# Minibinder mutations against a Hyphomicrobiales acylphosphatase

The target was an acylphosphatase from Hyphomicrobiales, a member of an enzyme family that hydrolyzes acyl phosphates.

Target sequence: MSVDLFAFHVRITGKVQGVSYRAWTRDEAVQLGLTGWVRNEGDGSVSALIVGTSKSTSAMLERLWDGPSGSKVRAVDPQAIILDRALDGFVIADTV

Starting 74-residue minibinder: SPSLEEAEYYFERVRGYAEGLTPEQIKEVKELIALNVAGEPLDKVLERLKASPTYHEAMINVVVRAWQAIKRAR

The two are predicted to dock like this:
Amino acid sequence: MSVDLFAFHVRITGKVQGVSYRAWTRDEAVQLGLTGWVRNEGDGSVSALIVGTSKSTSAMLERLWDGPSGSKVRAVDPQAIILDRALDGFVIADTV
Amino acid sequence: SPSLEEAEYYFERVRGYAEGLTPEQIKEVKELIALNVAGEPLDKVLERLKASPTYHEAMINVVVRAWQAIKRAR
């Protein structure tokens, strides 16, 4: 039985800080059953790790373009990574 | 076919992510992109990719980037 787990490190640029983008992202990820995290970066971008099924991760990659009212997403840049286990929950991480 | 011709166009747009793939892997990626062009959703294309005997995780990046290019053009 092959592993059904997909993992993407995603960089989101645009007007994405100070507009509740992280909270919106967490809510969408929880709805989709994803695990991982989302955080602000010091350069004004948002980074996320999303982990789940092909269906859930694909849906999330689409939704990240929407964002909450007040946001304006310029780019969603995913990078597939190898991850051999799901993480615990989906959290907002505080970093630079 | 029209889907494969369009897939070649999108592959060219994202060929930088295909660095290091073998000719067999590039052929598989183009066929998967053609499925996206023809309307198959990304999650199904990714499942086909993981089941492929030529699978390597780097191929995911090429397929996903081409899918983004297709969506933004439409």

The site on the target spanned a helix (S54, K55, S58, L61, E62, W65), neighboring strands (F6, F8, V76 to A80) and loops (D4, L5, I81, I82). The binder faced it with helices 3 and 4.

All structures and binding outcomes here came from computation, and none from experiment. Each round made one binder mutation in the current lead, meaning the best design up to that point, and was compared with it.

## Round 1: R65I

Binder R65, on helix 4, lay against target D77 and P78, forming a salt bridge with D77 and a hydrogen bond to the P78 backbone. Replacing it with isoleucine was predicted to destabilize the complex. I65 only grazed P78, and binder K71 lost its packing against target E62. The short, nonpolar side chain could make neither of arginine's polar interactions, which probably explained the decline.

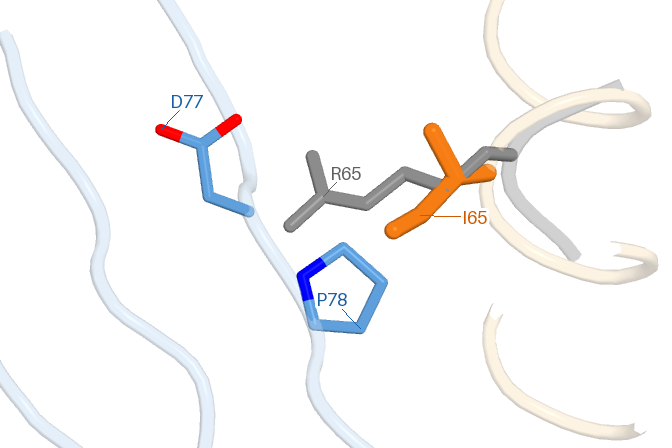
R65I beside target D77 and P78, with the old side chain in gray, the new one in orange and target residues in blue. In every panel, a dashed line is a polar contact in that particular model; the discussion ignores those that don't recur across predictions.

## Round 2: N61Y

Tyrosine replaced binder N61, a helix 4 residue that touched target A80 and hydrogen-bonded to its backbone. The prediction was a large destabilization, and the variant could not be placed reliably on the target. A bulky ring may not have fitted where the small amide met the strand.

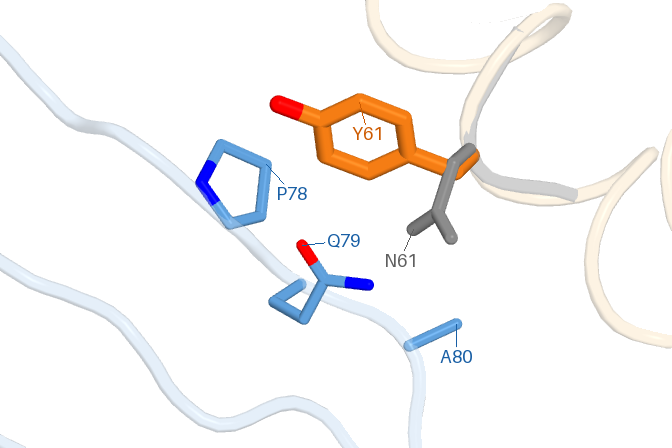
N61Y laid onto the earlier design's pose, with target P78, Q79 and A80.

## Round 3: E47D

On helix 3, binder E47 hydrogen-bonded to target S54. Shortening it to aspartate left the predicted stability essentially unchanged, so the starting design remained the current lead. D47 made the same hydrogen bond, suggesting that either carboxylate could reach the serine.

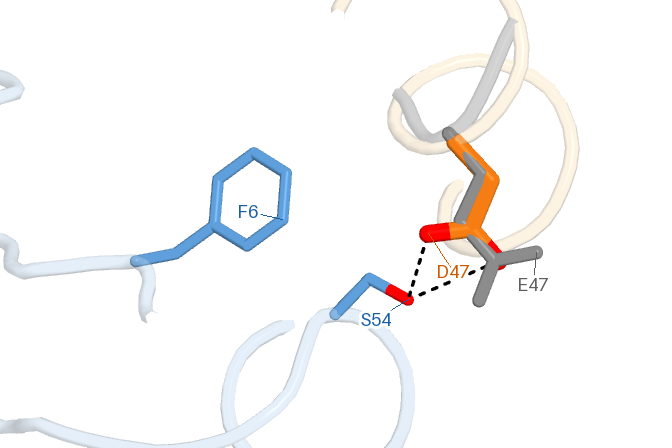
E47D with target F6 and S54.

## Round 4: Q68W

Binder Q68, on helix 4, hydrogen-bonded to the backbone of target V76 and rested against P78. Tryptophan here was predicted to destabilize the complex. It left the strand for L61, E62 and W65 on the target helix, while binder W67 lost contact with target L61. The new packing apparently did not make up for the lost backbone bond and the disturbed neighbor.

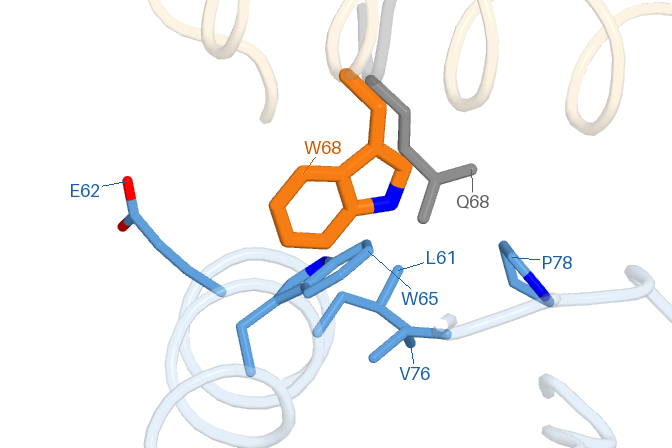
Q68W with target L61, E62, W65, V76 and P78.

## Round 5: D43Q

This round put glutamine in place of binder D43 on helix 3, which touched target S54 and K55 and made a backbone hydrogen bond with S54. The complex was predicted to become less stable. Q43 kept only the K55 contact.

Elsewhere, binder L42 and W67 gained contacts with target L61 and W65 respectively, and binder K50 formed a salt bridge with target D4. However, the hydrogen bonds from binder E47 to target S54 and from binder K50 to the target L5 backbone disappeared, as did binder R65's packing against target D77. The short aspartate may have helped seat helix 3.

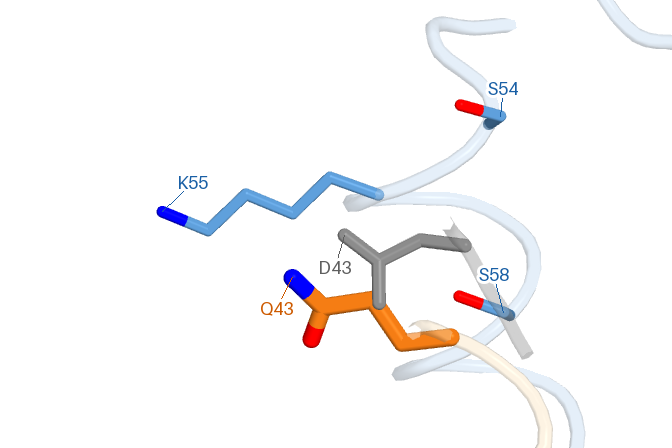
D43Q with target S54, K55 and S58.

## Round 6: R65Y

Binder R65, the salt-bridge partner of target D77 and a backbone contact of P78, became tyrosine. This was predicted to destabilize the complex severely. Y65 still touched P78 and bonded to its backbone, but it lost D77, and binder E47 no longer bonded to target S54. The missing charge probably contributed, though the contacts did not clearly explain why tyrosine fared worse than isoleucine.

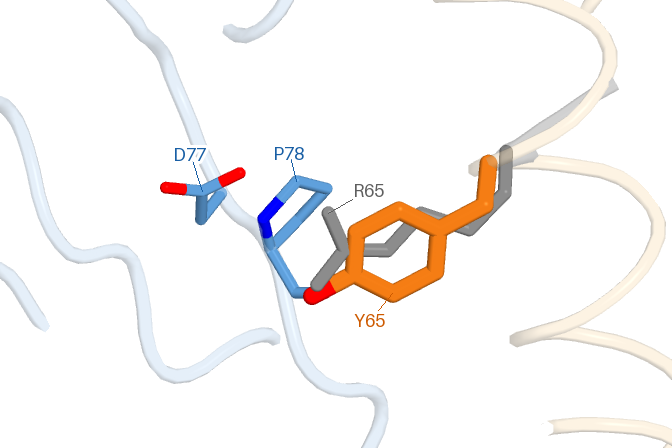
R65Y with target D77 and P78.

## Round 7: R65G

Glycine removed the side chain with which binder R65 reached target D77 and P78. A less stable complex was predicted. G65 had no lasting contact with the target, and binder K50 and Q68 lost their hydrogen bonds to the backbones of target L5 and V76. Binder W67 gained a hydrogen bond to target E62, and binder K71 a contact with target W65. These evidently fell short of replacing the lost interactions, and glycine also tends to weaken helices.

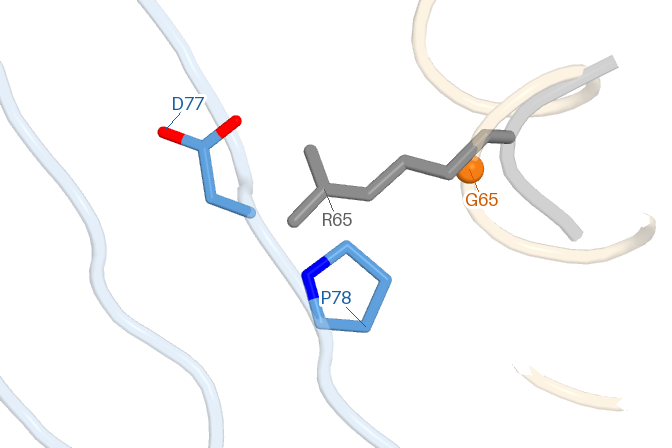
R65G with target D77 and P78.

## Round 8: E47T

Binder E47, hydrogen-bonded to target S54, was changed to threonine. The mutation was predicted to destabilize the complex. T47 still bonded to S54, so the contacts alone did not account for the result. Since aspartate had been tolerated, the negative charge may have mattered.

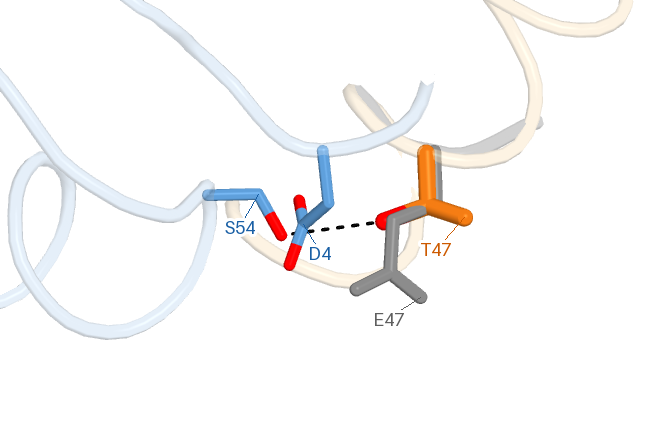
E47T with target D4 and S54.

## Round 9: I60F

Binder I60, on helix 4, nestled against a hydrophobic patch formed by target F6, F8 and A80. With phenylalanine in its place, predicted stability fell sharply, and no dependable binding arrangement emerged. Both side chains are nonpolar, so size and shape were the likely problem, with the rigid ring too large for the available space.

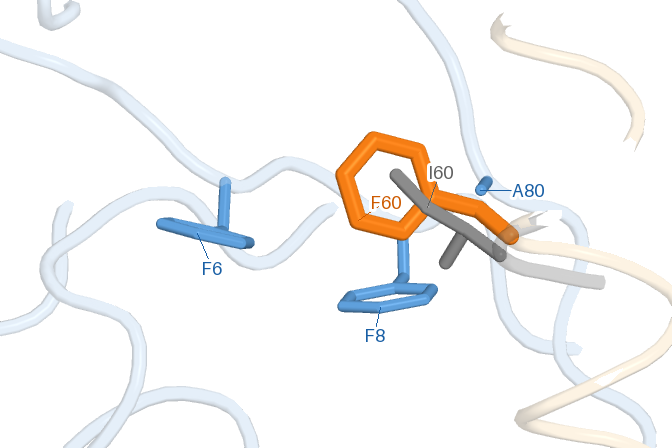
I60F with target F6, F8 and A80.

## Round 10: L46K

Lysine was substituted for binder L46, which leaned on target F6 from helix 3. It was predicted to destabilize the complex greatly, leaving the binder's position uncertain. Burying a charge beside the aromatic ring would probably have been costly, and lysine also lacks leucine's branched shape.

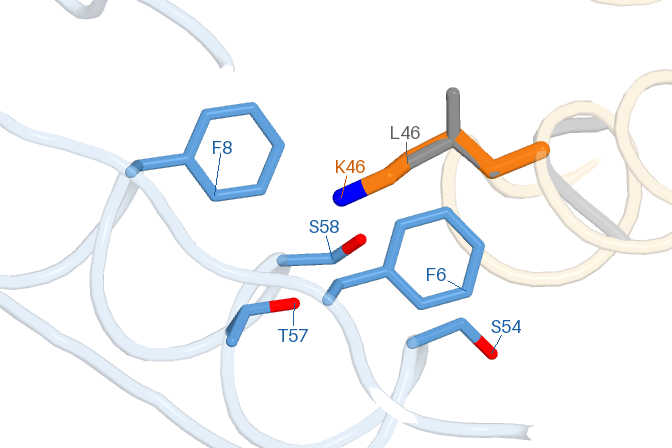
L46K laid onto the earlier design's pose, with target F6, F8, S54, T57 and S58.

## Round 11: N61R

Binder N61, which sat against target A80 and bonded to its backbone, was mutated to arginine. Strong destabilization was predicted, again without a trustworthy model of the complex. Arginine and tyrosine differ in chemistry but are both much larger than asparagine, suggesting that this position needed a compact group to meet the strand.

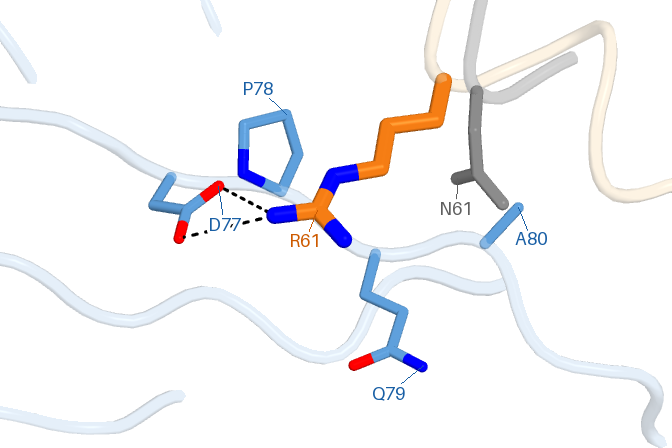
N61R with target D77, P78, Q79 and A80.

## Round 12: L42I

On helix 3, binder L42 contacted target S58. Its isomer isoleucine was predicted to stabilize the complex, and the variant became the current lead. I42 itself only brushed S58, but binder W67 now rested against that serine. The benefit may have been indirect, with the altered branching letting the tryptophan settle against the target helix.

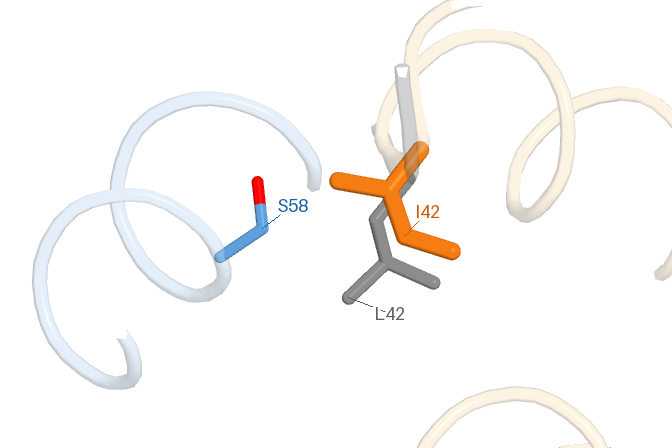
L42I with target S58.

## Round 13: K50M

In the current lead, binder K50 on helix 3 lay along target D4 and F6 and hydrogen-bonded to the L5 backbone. Methionine made no appreciable difference to predicted stability and was not carried forward. M50 kept the D4 and F6 contacts without the hydrogen bond, suggesting that a long, flexible side chain supplied most of what this position needed.

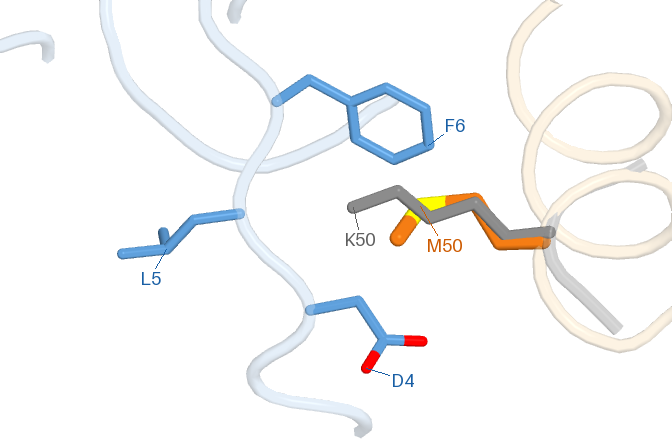
K50M with target D4, L5 and F6.

## Round 14: R65W

Tryptophan took the place of binder R65, which still engaged target D77 and P78. The change was predicted to destabilize the complex. The new side chain touched both residues and even kept the hydrogen bond to the P78 backbone, losing only the salt bridge. Every replacement tried here had lacked that charge pair, which pointed to it as arginine's main advantage.

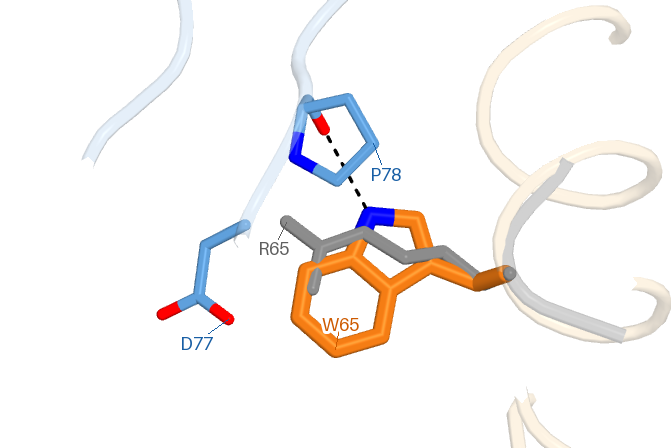
R65W with target D77 and P78.

## Round 15: L46I

Binder L46, next to target F6, was swapped for isoleucine. The predicted result was a far less stable complex, and the binder had no well-defined placement. Isoleucine is just as large and nonpolar as leucine but branches closer to the backbone. Together with the lysine result, this suggested that the position depended on leucine's particular shape.

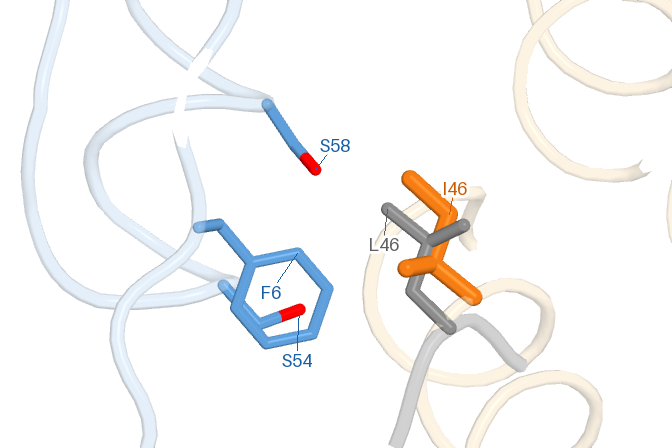
L46I with target F6, S54 and S58.

## Round 16: E47D

Aspartate again replaced binder E47, the hydrogen-bond partner of target S54, now in a design carrying I42. This time it was predicted to stabilize the complex, and it joined the current lead. D47 kept the same bond, so the contacts offered no explanation. The shorter acid may have suited a subtly reseated helix 3, but the neutral result in round 3 argued for caution about a general benefit.

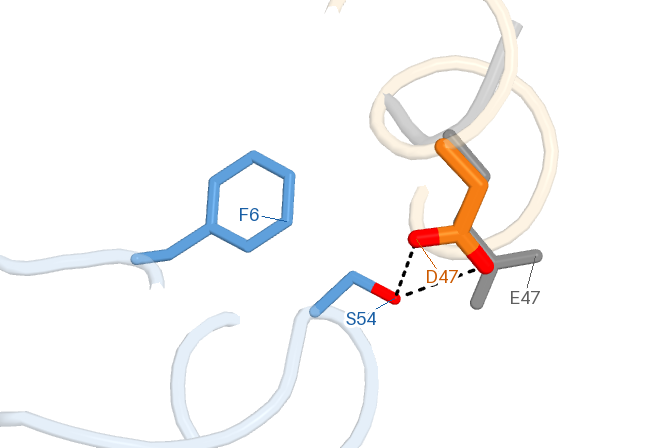
E47D with target F6 and S54.

## Round 17: E57Y

Binder E57, on helix 4, touched only target I82. A tyrosine there was predicted to stabilize the complex and was kept in the current lead alongside I42 and D47. Y57 spread across target A80, I81 and I82. Its ring probably covered this nonpolar stretch of strand and loop better than a charged glutamate could.

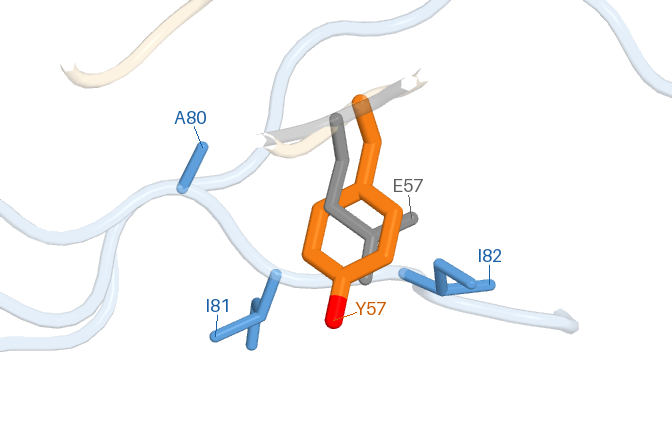
E57Y with target A80, I81 and I82.

## Round 18: W67Y

Binder W67 reached from helix 4 across S58, L61 and E62 of the target helix. Exchanging it for tyrosine was predicted to destabilize the complex heavily, and the variant found no convincing position on the target. A single ring probably could not fill the space occupied by the broader indole.

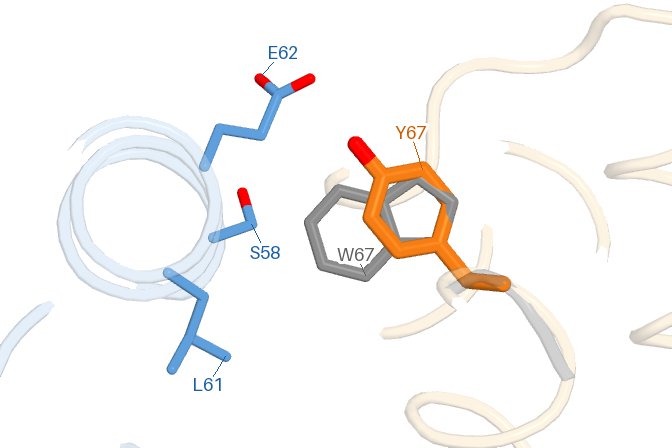
W67Y laid onto the earlier design's pose, with target S58, L61 and E62.

## Round 19: Q68L

Leucine replaced binder Q68, which touched target P78 and hydrogen-bonded to the V76 backbone. Predicted stability dropped. L68 retained the P78 contact but could not form the hydrogen bond, and binder R65 lost its packing against target D77, though not the salt bridge. Tryptophan had also given up the V76 bond, making it the likely reason glutamine was preferred.

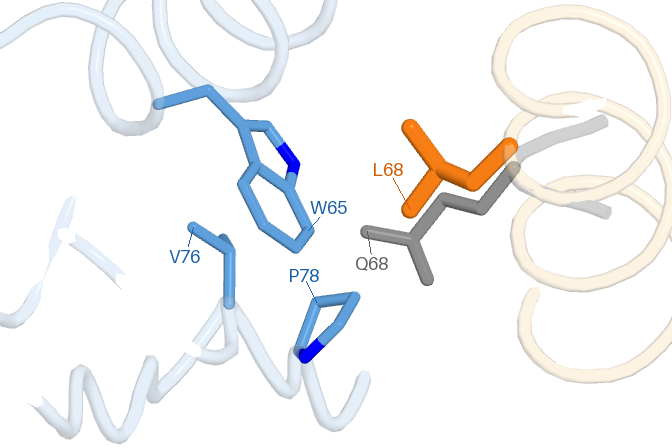
Q68L with target W65, V76 and P78.

## The best design

The best design came from round 17 and carried L42I, E47D and E57Y. It was predicted to form a far more stable complex than the starting design, with a confidently modelled interface.

Final sequence: SPSLEEAEYYFERVRGYAEGLTPEQIKEVKELIALNVAGEPIDKVLDRLKASPTYHYAMINVVVRAWQAIKRAR

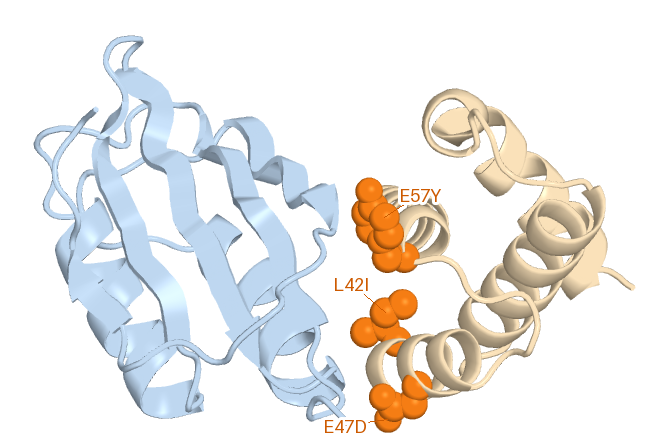
The whole final complex, with the target in pale blue, the binder in pale orange and the side chains that differ from the start as orange spheres.

## What the target wanted from a binder

The predictions favored a closely fitted hydrophobic center: binder L46 against target F6, binder I60 against target F6, F8 and A80, and binder W67 across target S58, L61 and E62. Even conservative swaps at these positions were predicted to be very costly.

Along the target's V76 to A80 strand, they favored specific polar partners. Binder N61 and Q68 supplied amides for the backbone at A80 and V76, and binder R65 supplied a positive charge for D77. Binder V64 against target F8, the salt bridge from binder K71 to target E62, and binder R72 against target W65 also featured in the final interface but were never varied.

Around this center, the predictions favored an aromatic ring at binder position 57 over target A80 to I82, isoleucine at 42, and acids at 43 and 47 near target S54, with aspartate preferred at 47 once I42 was present. Binder position 50 accepted lysine or methionine. The changes to avoid were reshaping or charging the hydrophobic center, adding bulk at binder position 61, removing the charge at 65, and trading the backbone hydrogen bond at 68 for nonpolar contact.